# Mutational analysis of a minibinder against BrxF

The target is the bacterial BREX-3 system P-loop-containing protein BrxF, or possibly one domain of it: MKLLSTLIKSFNVNMDLLKKITIPIIFCSLEPRLIKLIDECKYQKLSLNLELSKTLLKKEIHNRTQFVTDEVMEIVNSKHGPIFLIDYEMLFDPRYQIDVIKLFCELSRKTQIIVKWCGTFEDNHLIFATPDYSDYHSYNINNYQIICVN

The starting design is a 74-residue minibinder: MSREELKQYSVRTKKVFFELMYEQMPKESRENLREQIKEAGISKEDIETLAEELSKDPKYKELAEELKKVAEEE

Folding the sequences together gives this model.
């Protein structure tokens, strides 16, 4: 299967795109114009670090990977409407063994999802941390159906 | 997350750890903030970086000040 990732510039992002997406948009940078457009399109900010920490404290988790992804899906689905994901670094914990970009794609099947990338972007890779840390991750955007804005 | 595991995580994840700890801490317990920072066992260099980053947000001003104090003791 040929993957259909797209890398675009911030000036190519307009309201029509934000209202019609069916795959995630991942912003590698975010300027005031884009923030205003996102707000005008009624995207709801969602801080997953905070929401997950509340939920995981209430449960003793035996199979953390399965429970974490299920909790993320429940949190997102409860919001009813387009979601702007921020603050999700917890998902990179190597103990969870989550492909975070794949998770964004799975969320986008029911909910319009945009994300502010919390790491760096180089050579078509979305990068979190550096290789010397246990929570390091690098994602080749060509392996996913996403739109990257750089 | 254990102290040994936290040391192996990126500075950005360490920042999230302290933000969540601070937000979940009862206001009357915030006098113990300095000791909780010390118990995390992270390097002076990381503490200094975290203090600088957190000082940019007024919400975390107290946390940033305590991080600076811990870094000065080491």
């Amino acid at each position: 299967m040929k993957l259909l990732s797209t890398l675009i510039k911030s000036f190519n992002v307009n309201m029509d795109l934000l209202k019609k997406i069916t795959i995630p948009i991942i912003f590698c940078s975010l300027e005031p114009r884009l923030i205003k457009l996102i707000d005008e399109c009624k995207y709801q900010k969602l801080s997953l670090n905070l929401e997950l920490s509340k939920t995981l404290l209430k449960k003793e988790i035996h199979n953390r990977t399965q429970f974490v992804t299920d909790e993320v899906m429940e949190i997102v689905n409860s919001k009813h409407g387009p979601i702007f994901l921020i603050d999700y670094e917890m998902l990179f914990d190597p103990r969870y063994q989550i492909d975070v970009i794949k998770l964004f794609c799975e969320l986008s099947r029911k909910t319009q999802i945009i994300v502010k990338w919390c790491g760096t972007f180089e050579d078509n890779h979305l990068i979190f941390a550096t290789p010397d840390y246990s929570d390091y991750h690098s994602y080749n955007i060509n392996n996913y159906q996403i739109i990257c804005v750089n | 997350m254990s102290r040994e595991e936290l040391k192996q995580y990126s500075v950005r994840t360490k920042k999230v750890f302290f933000e969540l700890m601070y937000e979940q801490m009862p206001k009357e317990s915030r006098e113990n903030l300095r000791e909780q920072i010390k118990e995390a066992g992270i390097s002076k260099e990381d503490i200094e970086t975290l203090a600088e980053e957190l000082s940019k947000d007024p919400k975390y001003k107290e946390l940033a000040e305590e991080l600076k104090k811990v870094a000065e003791e080491e």

The site on the target combines helical residues (Asn49, Leu50, Ser53, Glu89, Pro94 and Arg95), the strand residue Phe128, and loop residues (Asp93, Tyr133, Ser134 and Asp135). The starting binder meets it with its first two helices and the short loop between them. All structures and binding effects described here come from computation, and none has been measured experimentally. Each candidate is made from, and compared with, the working design, meaning the best design so far.

1. V16M with L20A, both in the binder's second helix, ranks lower than the starting design. Val16 originally rests against target Asn49 and Glu89, and Leu20 against target Leu50 and Ser53. The candidate has no reliable bound model, so it is only an inference that lengthening one side chain while shortening the other spoils the fit.

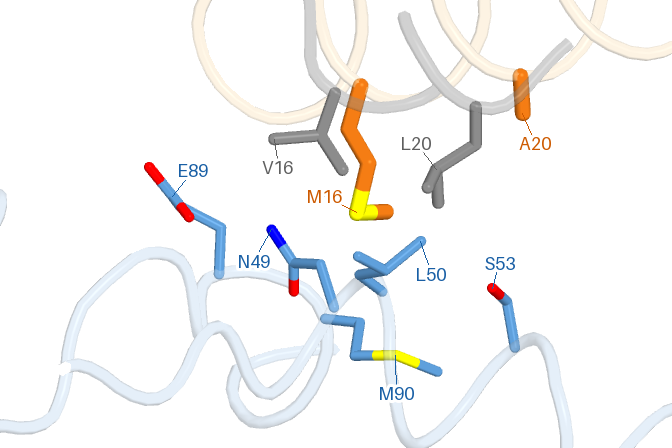
V16M and L20A near target Asn49, Leu50, Ser53 and Glu89, with old side chains in gray, new ones in orange and target residues in blue. Each close-up shows one of several predicted models, with close polar atoms joined by dashes; the description keeps to bonds found in a majority of the models.

2. E5A with K14M is predicted to weaken binding greatly. Glu5, in the first binder helix, forms a salt bridge with target Arg95, while Lys14, in the second, only grazes target Tyr133. Alanine cannot keep that bridge, but the candidate's placement is uncertain and either mutation could be responsible.

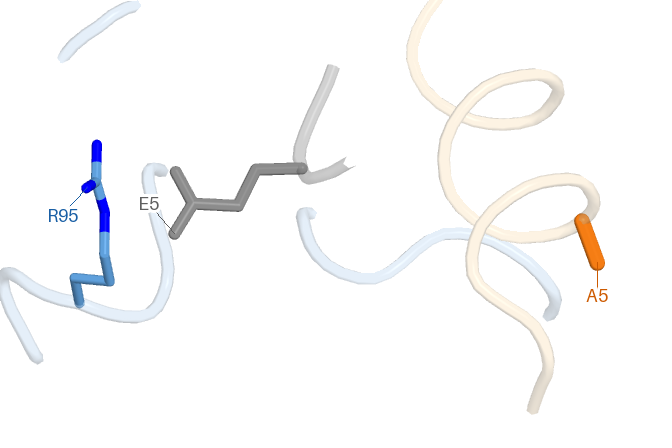
E5A beside target Arg95, with the candidate overlaid on the earlier design's pose.

3. With S10E and T13Q, predicted binding is much weaker. Ser10, in the binder's loop, lies against target Tyr133 and hydrogen-bonds to target Asp135 through both backbone and side chain. Binder Thr13, in the second helix, bonds to the same aspartate. No dependable pose emerges, plausibly because longer side chains disrupt this compact network and glutamate brings a negative charge toward Asp135.

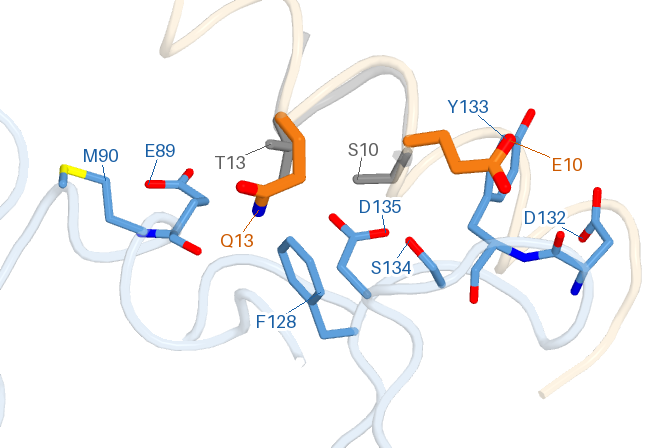
S10E and T13Q overlaid on the earlier pose, near target Phe128, Tyr133, Ser134 and Asp135.

4. The pair S10H and E23F is far inferior by the score. Binder Glu23, in the second helix, has only marginal contact with target Leu50, whereas Ser10 is closely engaged. An imidazole ring may fit poorly where the small hydroxyl sat, although no trustworthy complex is available to show this.

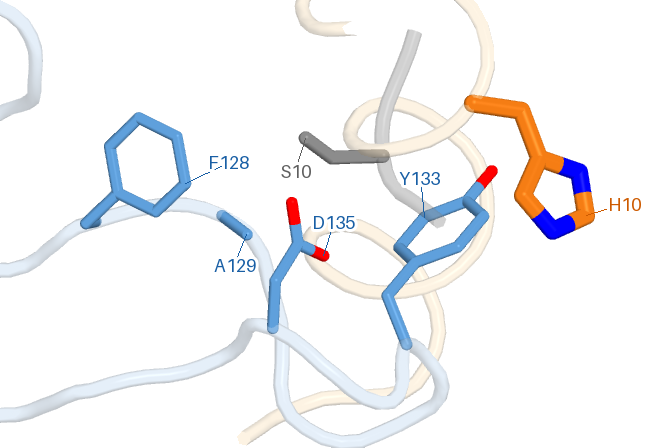
S10H overlaid on the earlier pose, near target Phe128, Ala129, Tyr133 and Asp135.

5. Combining Y9E and T13I gives much lower predicted affinity. Tyr9, in the binder's loop, hydrogen-bonds to target Asp93 and lies against Asp93, Pro94 and Ser134. The candidate cannot be placed with confidence. Glutamate may be repelled by Asp93, and isoleucine lacks the hydroxyl that Thr13 offers to target Asp135.

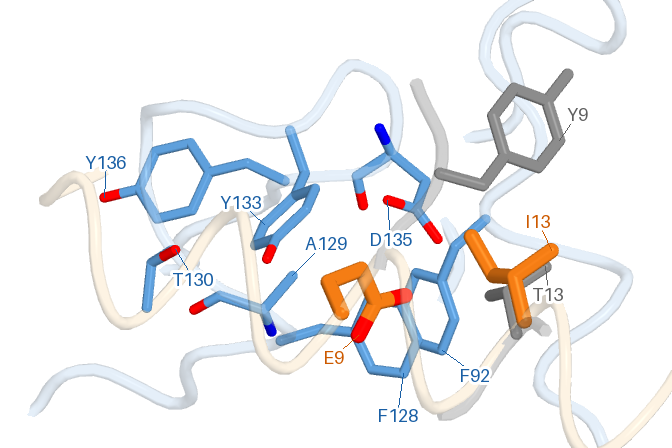
Y9E and T13I overlaid on the earlier pose, near target Phe92, Phe128, Tyr133 and Asp135.

6. Q8K with L20I ranks higher and becomes the working design. Lys8, in the first binder helix, keeps glutamine's backbone hydrogen bonds with target Ser134. Ile20 retains contact with target Ser53 but leaves target Leu50, which binder Glu23 now engages. Binder Tyr9 loses its packing against Ser134, and binder Gln24 its hydrogen bond to Ser53. These mixed changes do not clearly explain the gain.

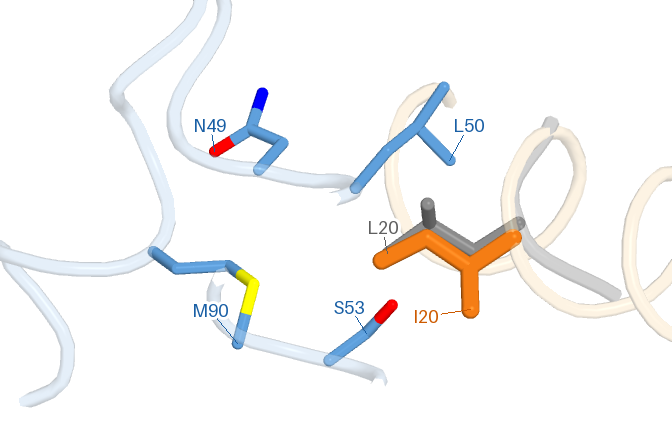
L20I beside target Asn49, Leu50, Ser53 and Met90.

7. For S10V with R12Y, predicted binding is far weaker. Arg12, early in the second binder helix, forms a salt bridge with target Glu89, hydrogen-bonds to the backbone of target Cys118 and leans on target Phe128. Tyrosine removes its charge, and valine removes the hydroxyl of Ser10. Either loss could account for the absence of a reliable pose.

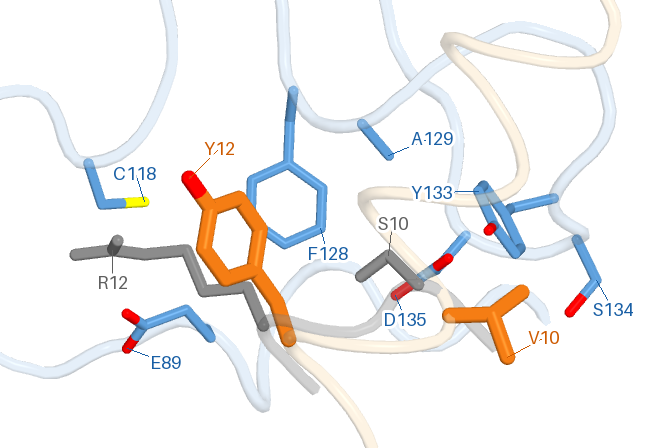
R12Y and S10V overlaid on the earlier pose, near target Glu89, Cys118, Phe128 and Asp135.

8. The triple mutation Y9E, R12M and E23Y ranks far lower. It alters the binder residues facing target Asp93, Glu89 and Leu50, respectively, and leaves the binding mode unresolved. As in candidate 5, an acid at position 9 may be unwelcome beside Asp93, though its effect is not isolated.

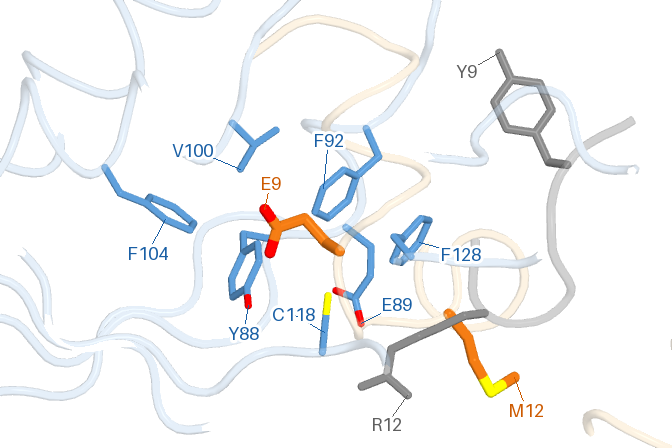
Y9E and R12M overlaid on the earlier pose, near target Glu89, Phe92, Cys118 and Phe128.

9. Y9R with R12P is predicted to strengthen binding, and both are carried forward. Arg9 replaces tyrosine's hydrogen bond to target Asp93 with a salt bridge, keeps the packing against Pro94 and Asp135, and adds a hydrogen bond to Ser134. It also approaches the like charge of target Arg95. Pro12 retains only the contact with target Phe128, so the bonds made by Arg12 are dispensable in this setting. The new salt bridge may compensate, and proline is often tolerated near the start of a helix.

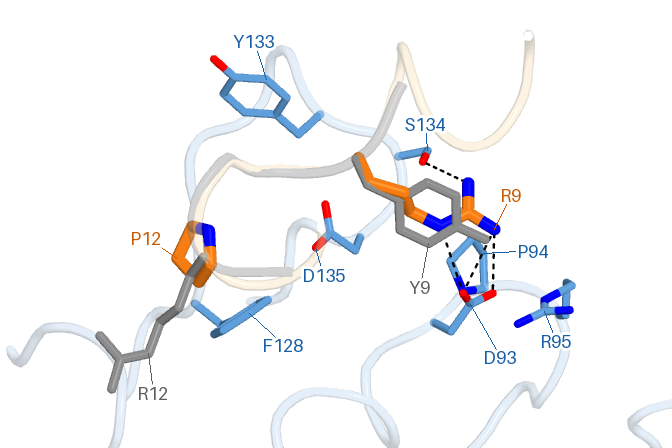
Y9R and R12P among target Asp93, Pro94, Arg95, Phe128, Ser134 and Asp135.

10. With E19Q, S29N and Y60W, predicted affinity is higher, and all three enter the working design. In a later binder loop, Trp60 settles against target Leu50, which tyrosine scarcely reached. Position 19, in the second helix, still only brushes that leucine, and position 29, in the third, has no persistent target contact before or after. The larger ring covering a hydrophobic side chain is a plausible but unproven explanation.

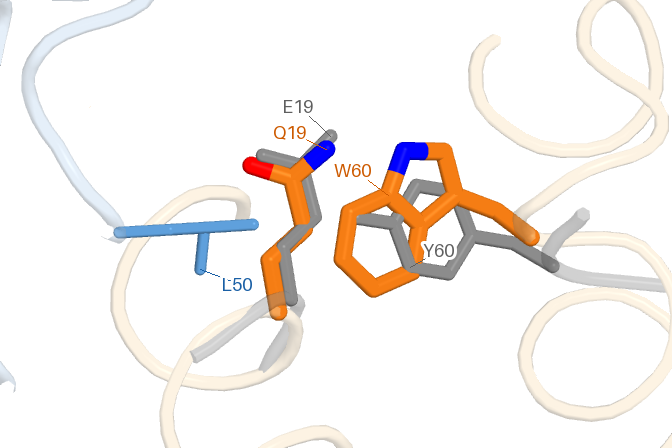
Y60W and E19Q beside target Leu50.

11. R9A with S10R is far inferior by the score. Alanine cannot reproduce the bonds from Arg9 to target Asp93 and Ser134, and arginine may be too bulky for the place of Ser10 beside target Tyr133. No convincing pose results, suggesting that the loop needs more than a positive charge somewhere along it.

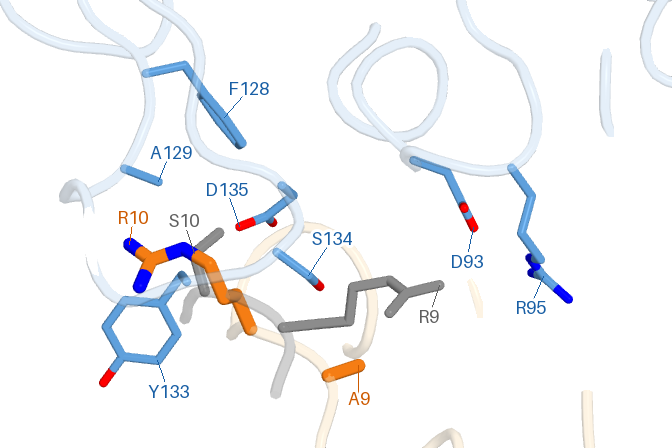
S10R and R9A near target Asp93, Arg95, Tyr133, Ser134 and Asp135.

12. Predicted binding is much weaker with V16A and I20Y. Alanine trims the side chain that meets target Asn49 and Glu89, while tyrosine enlarges the one at target Ser53. The bound arrangement is uncertain, but together with candidate 1 this suggests that the helix face is sensitive to side-chain size.

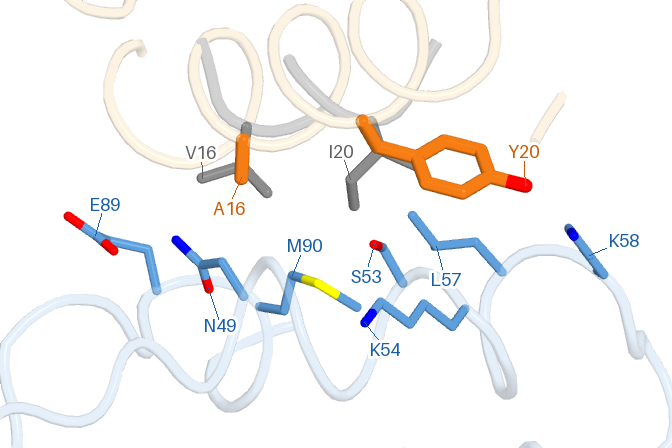
I20Y and V16A near target Asn49, Ser53, Leu57 and Glu89.

13. R9N with K59M ranks far lower. Asn9 touches target Asp135 and bonds to its backbone, but the salt bridge to Asp93 disappears, and binder Lys8 loses a hydrogen bond to target Ser134. Binder loop position 59 gives up only a glancing contact with target Leu50, making the shorter, neutral residue at position 9 the likelier cause.

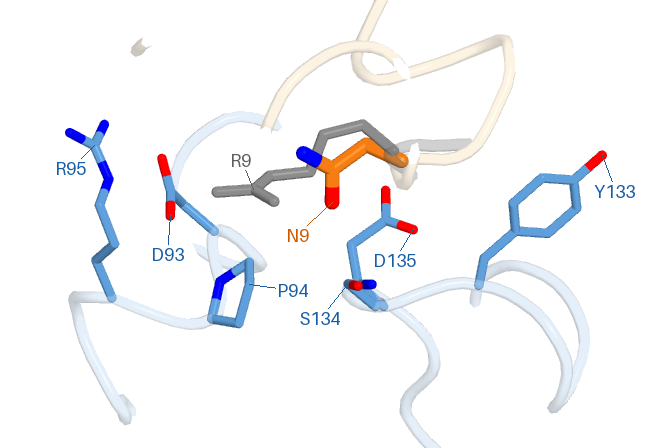
R9N beside target Asp93, Pro94, Ser134 and Asp135.

14. The binder mutations L50V and K69E give a candidate that is superior by the score, and both are kept. They lie in the fourth and fifth helices, and neither position holds a stable contact with the target before or after. The contacts therefore do not explain the improvement.

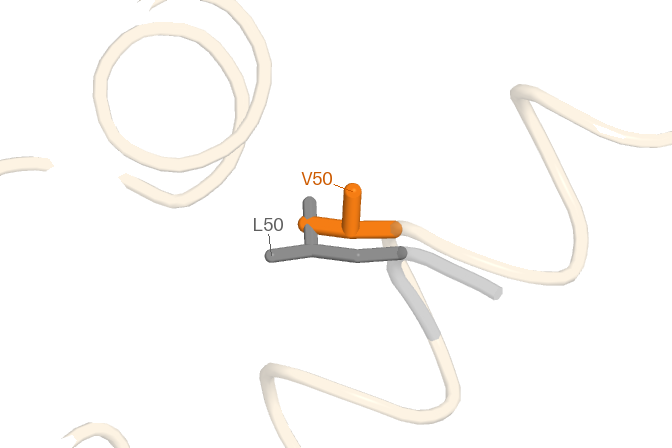
L50V in the binder, with no target residue close enough to be drawn.

15. K15E with I20V is predicted to weaken binding sharply. In the working design, Lys15 of the second helix forms a salt bridge with target Glu89, whereas Glu15 makes no lasting target contact. Val20 meets target Ser53 as isoleucine does, which points to the charge reversal as the more probable cause.

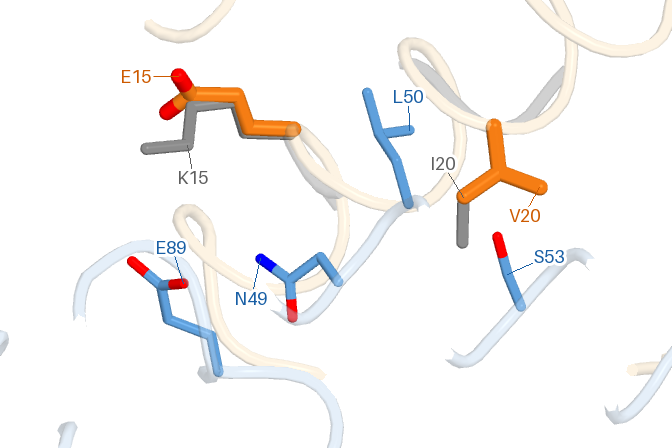
I20V and K15E near target Asn49, Leu50, Ser53 and Glu89.

16. For M1H with Q24L, predicted affinity is far lower. The binder's first residue loses its faint contacts with target Asp93 and Arg95. Gln24 rests against target Leu57, and Leu24 extends this packing to Ser53 and Lys54. The broader contact brings no net benefit, and the size of the decline is unexplained.

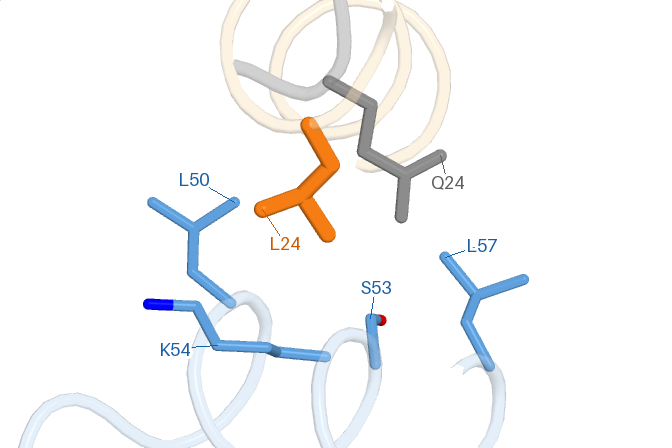
Q24L beside target Leu50, Ser53, Lys54 and Leu57.

17. R9I with V16I ranks much lower. Ile9 only skims target Tyr133, Ser134 and Asp135, forfeiting arginine's salt bridge and hydrogen bond. Ile16 preserves valine's contacts with target Asn49 and Glu89, so the loss of polar bonding at position 9 probably dominates.

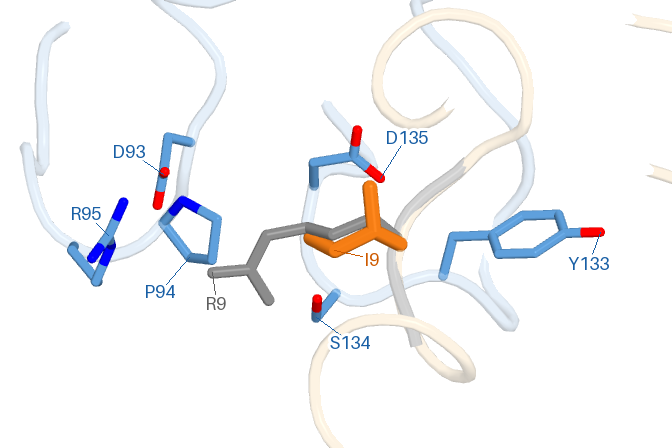
R9I near target Asp93, Tyr133, Ser134 and Asp135.

The best design overall is candidate 14, which carries Q8K, Y9R, R12P, E19Q, L20I, S29N, L50V, Y60W and K69E. It ranks far higher than the starting design, and its interface is predicted with confidence.

Its sequence is: MSREELKKRSVPTKKVFFQIMYEQMPKENRENLREQIKEAGISKEDIETVAEELSKDPKWKELAEELKEVAEEE

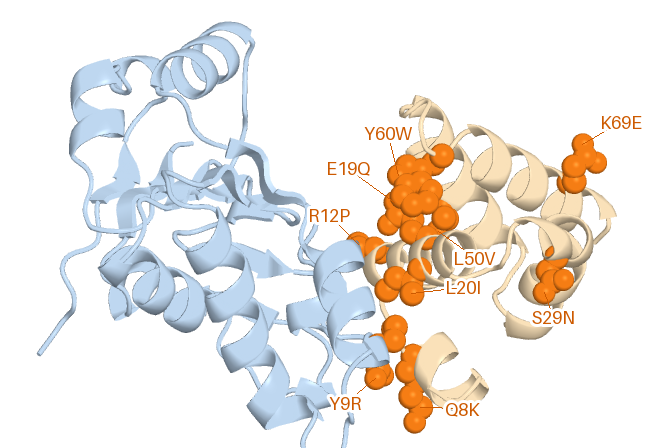
The final complex, with the target in pale blue, the binder in pale orange and side chains that differ from the start as orange spheres.

The predictions favor a binder whose first loop and its flanks bond closely to the target's acidic loop residues. Position 8 contributes backbone hydrogen bonds with target Ser134. Position 9 suits a long hydrogen-bond donor that reaches target Asp93, with arginine in the best design. Small hydroxyl side chains at 10 and 13 serve target Asp135, and proline at 12 suffices against target Phe128 when paired with Arg9. Further along, the favored design has a positive charge at 15 for target Glu89, valine at 16 against Asn49 and Glu89, and isoleucine at 20 against Ser53. Binder Glu23 and Trp60 cover target Leu50, and binder Gln24 meets target Leu57.

The predictions argue against acidic, short or aliphatic residues at 9, replacement of Ser10 or Thr13, charge reversal at 15, and marked size changes at 16 and 20. The pairs E5A with K14M and M1H with Q24L are also disfavored. Because every candidate combines mutations, each preference at a single position remains an inference.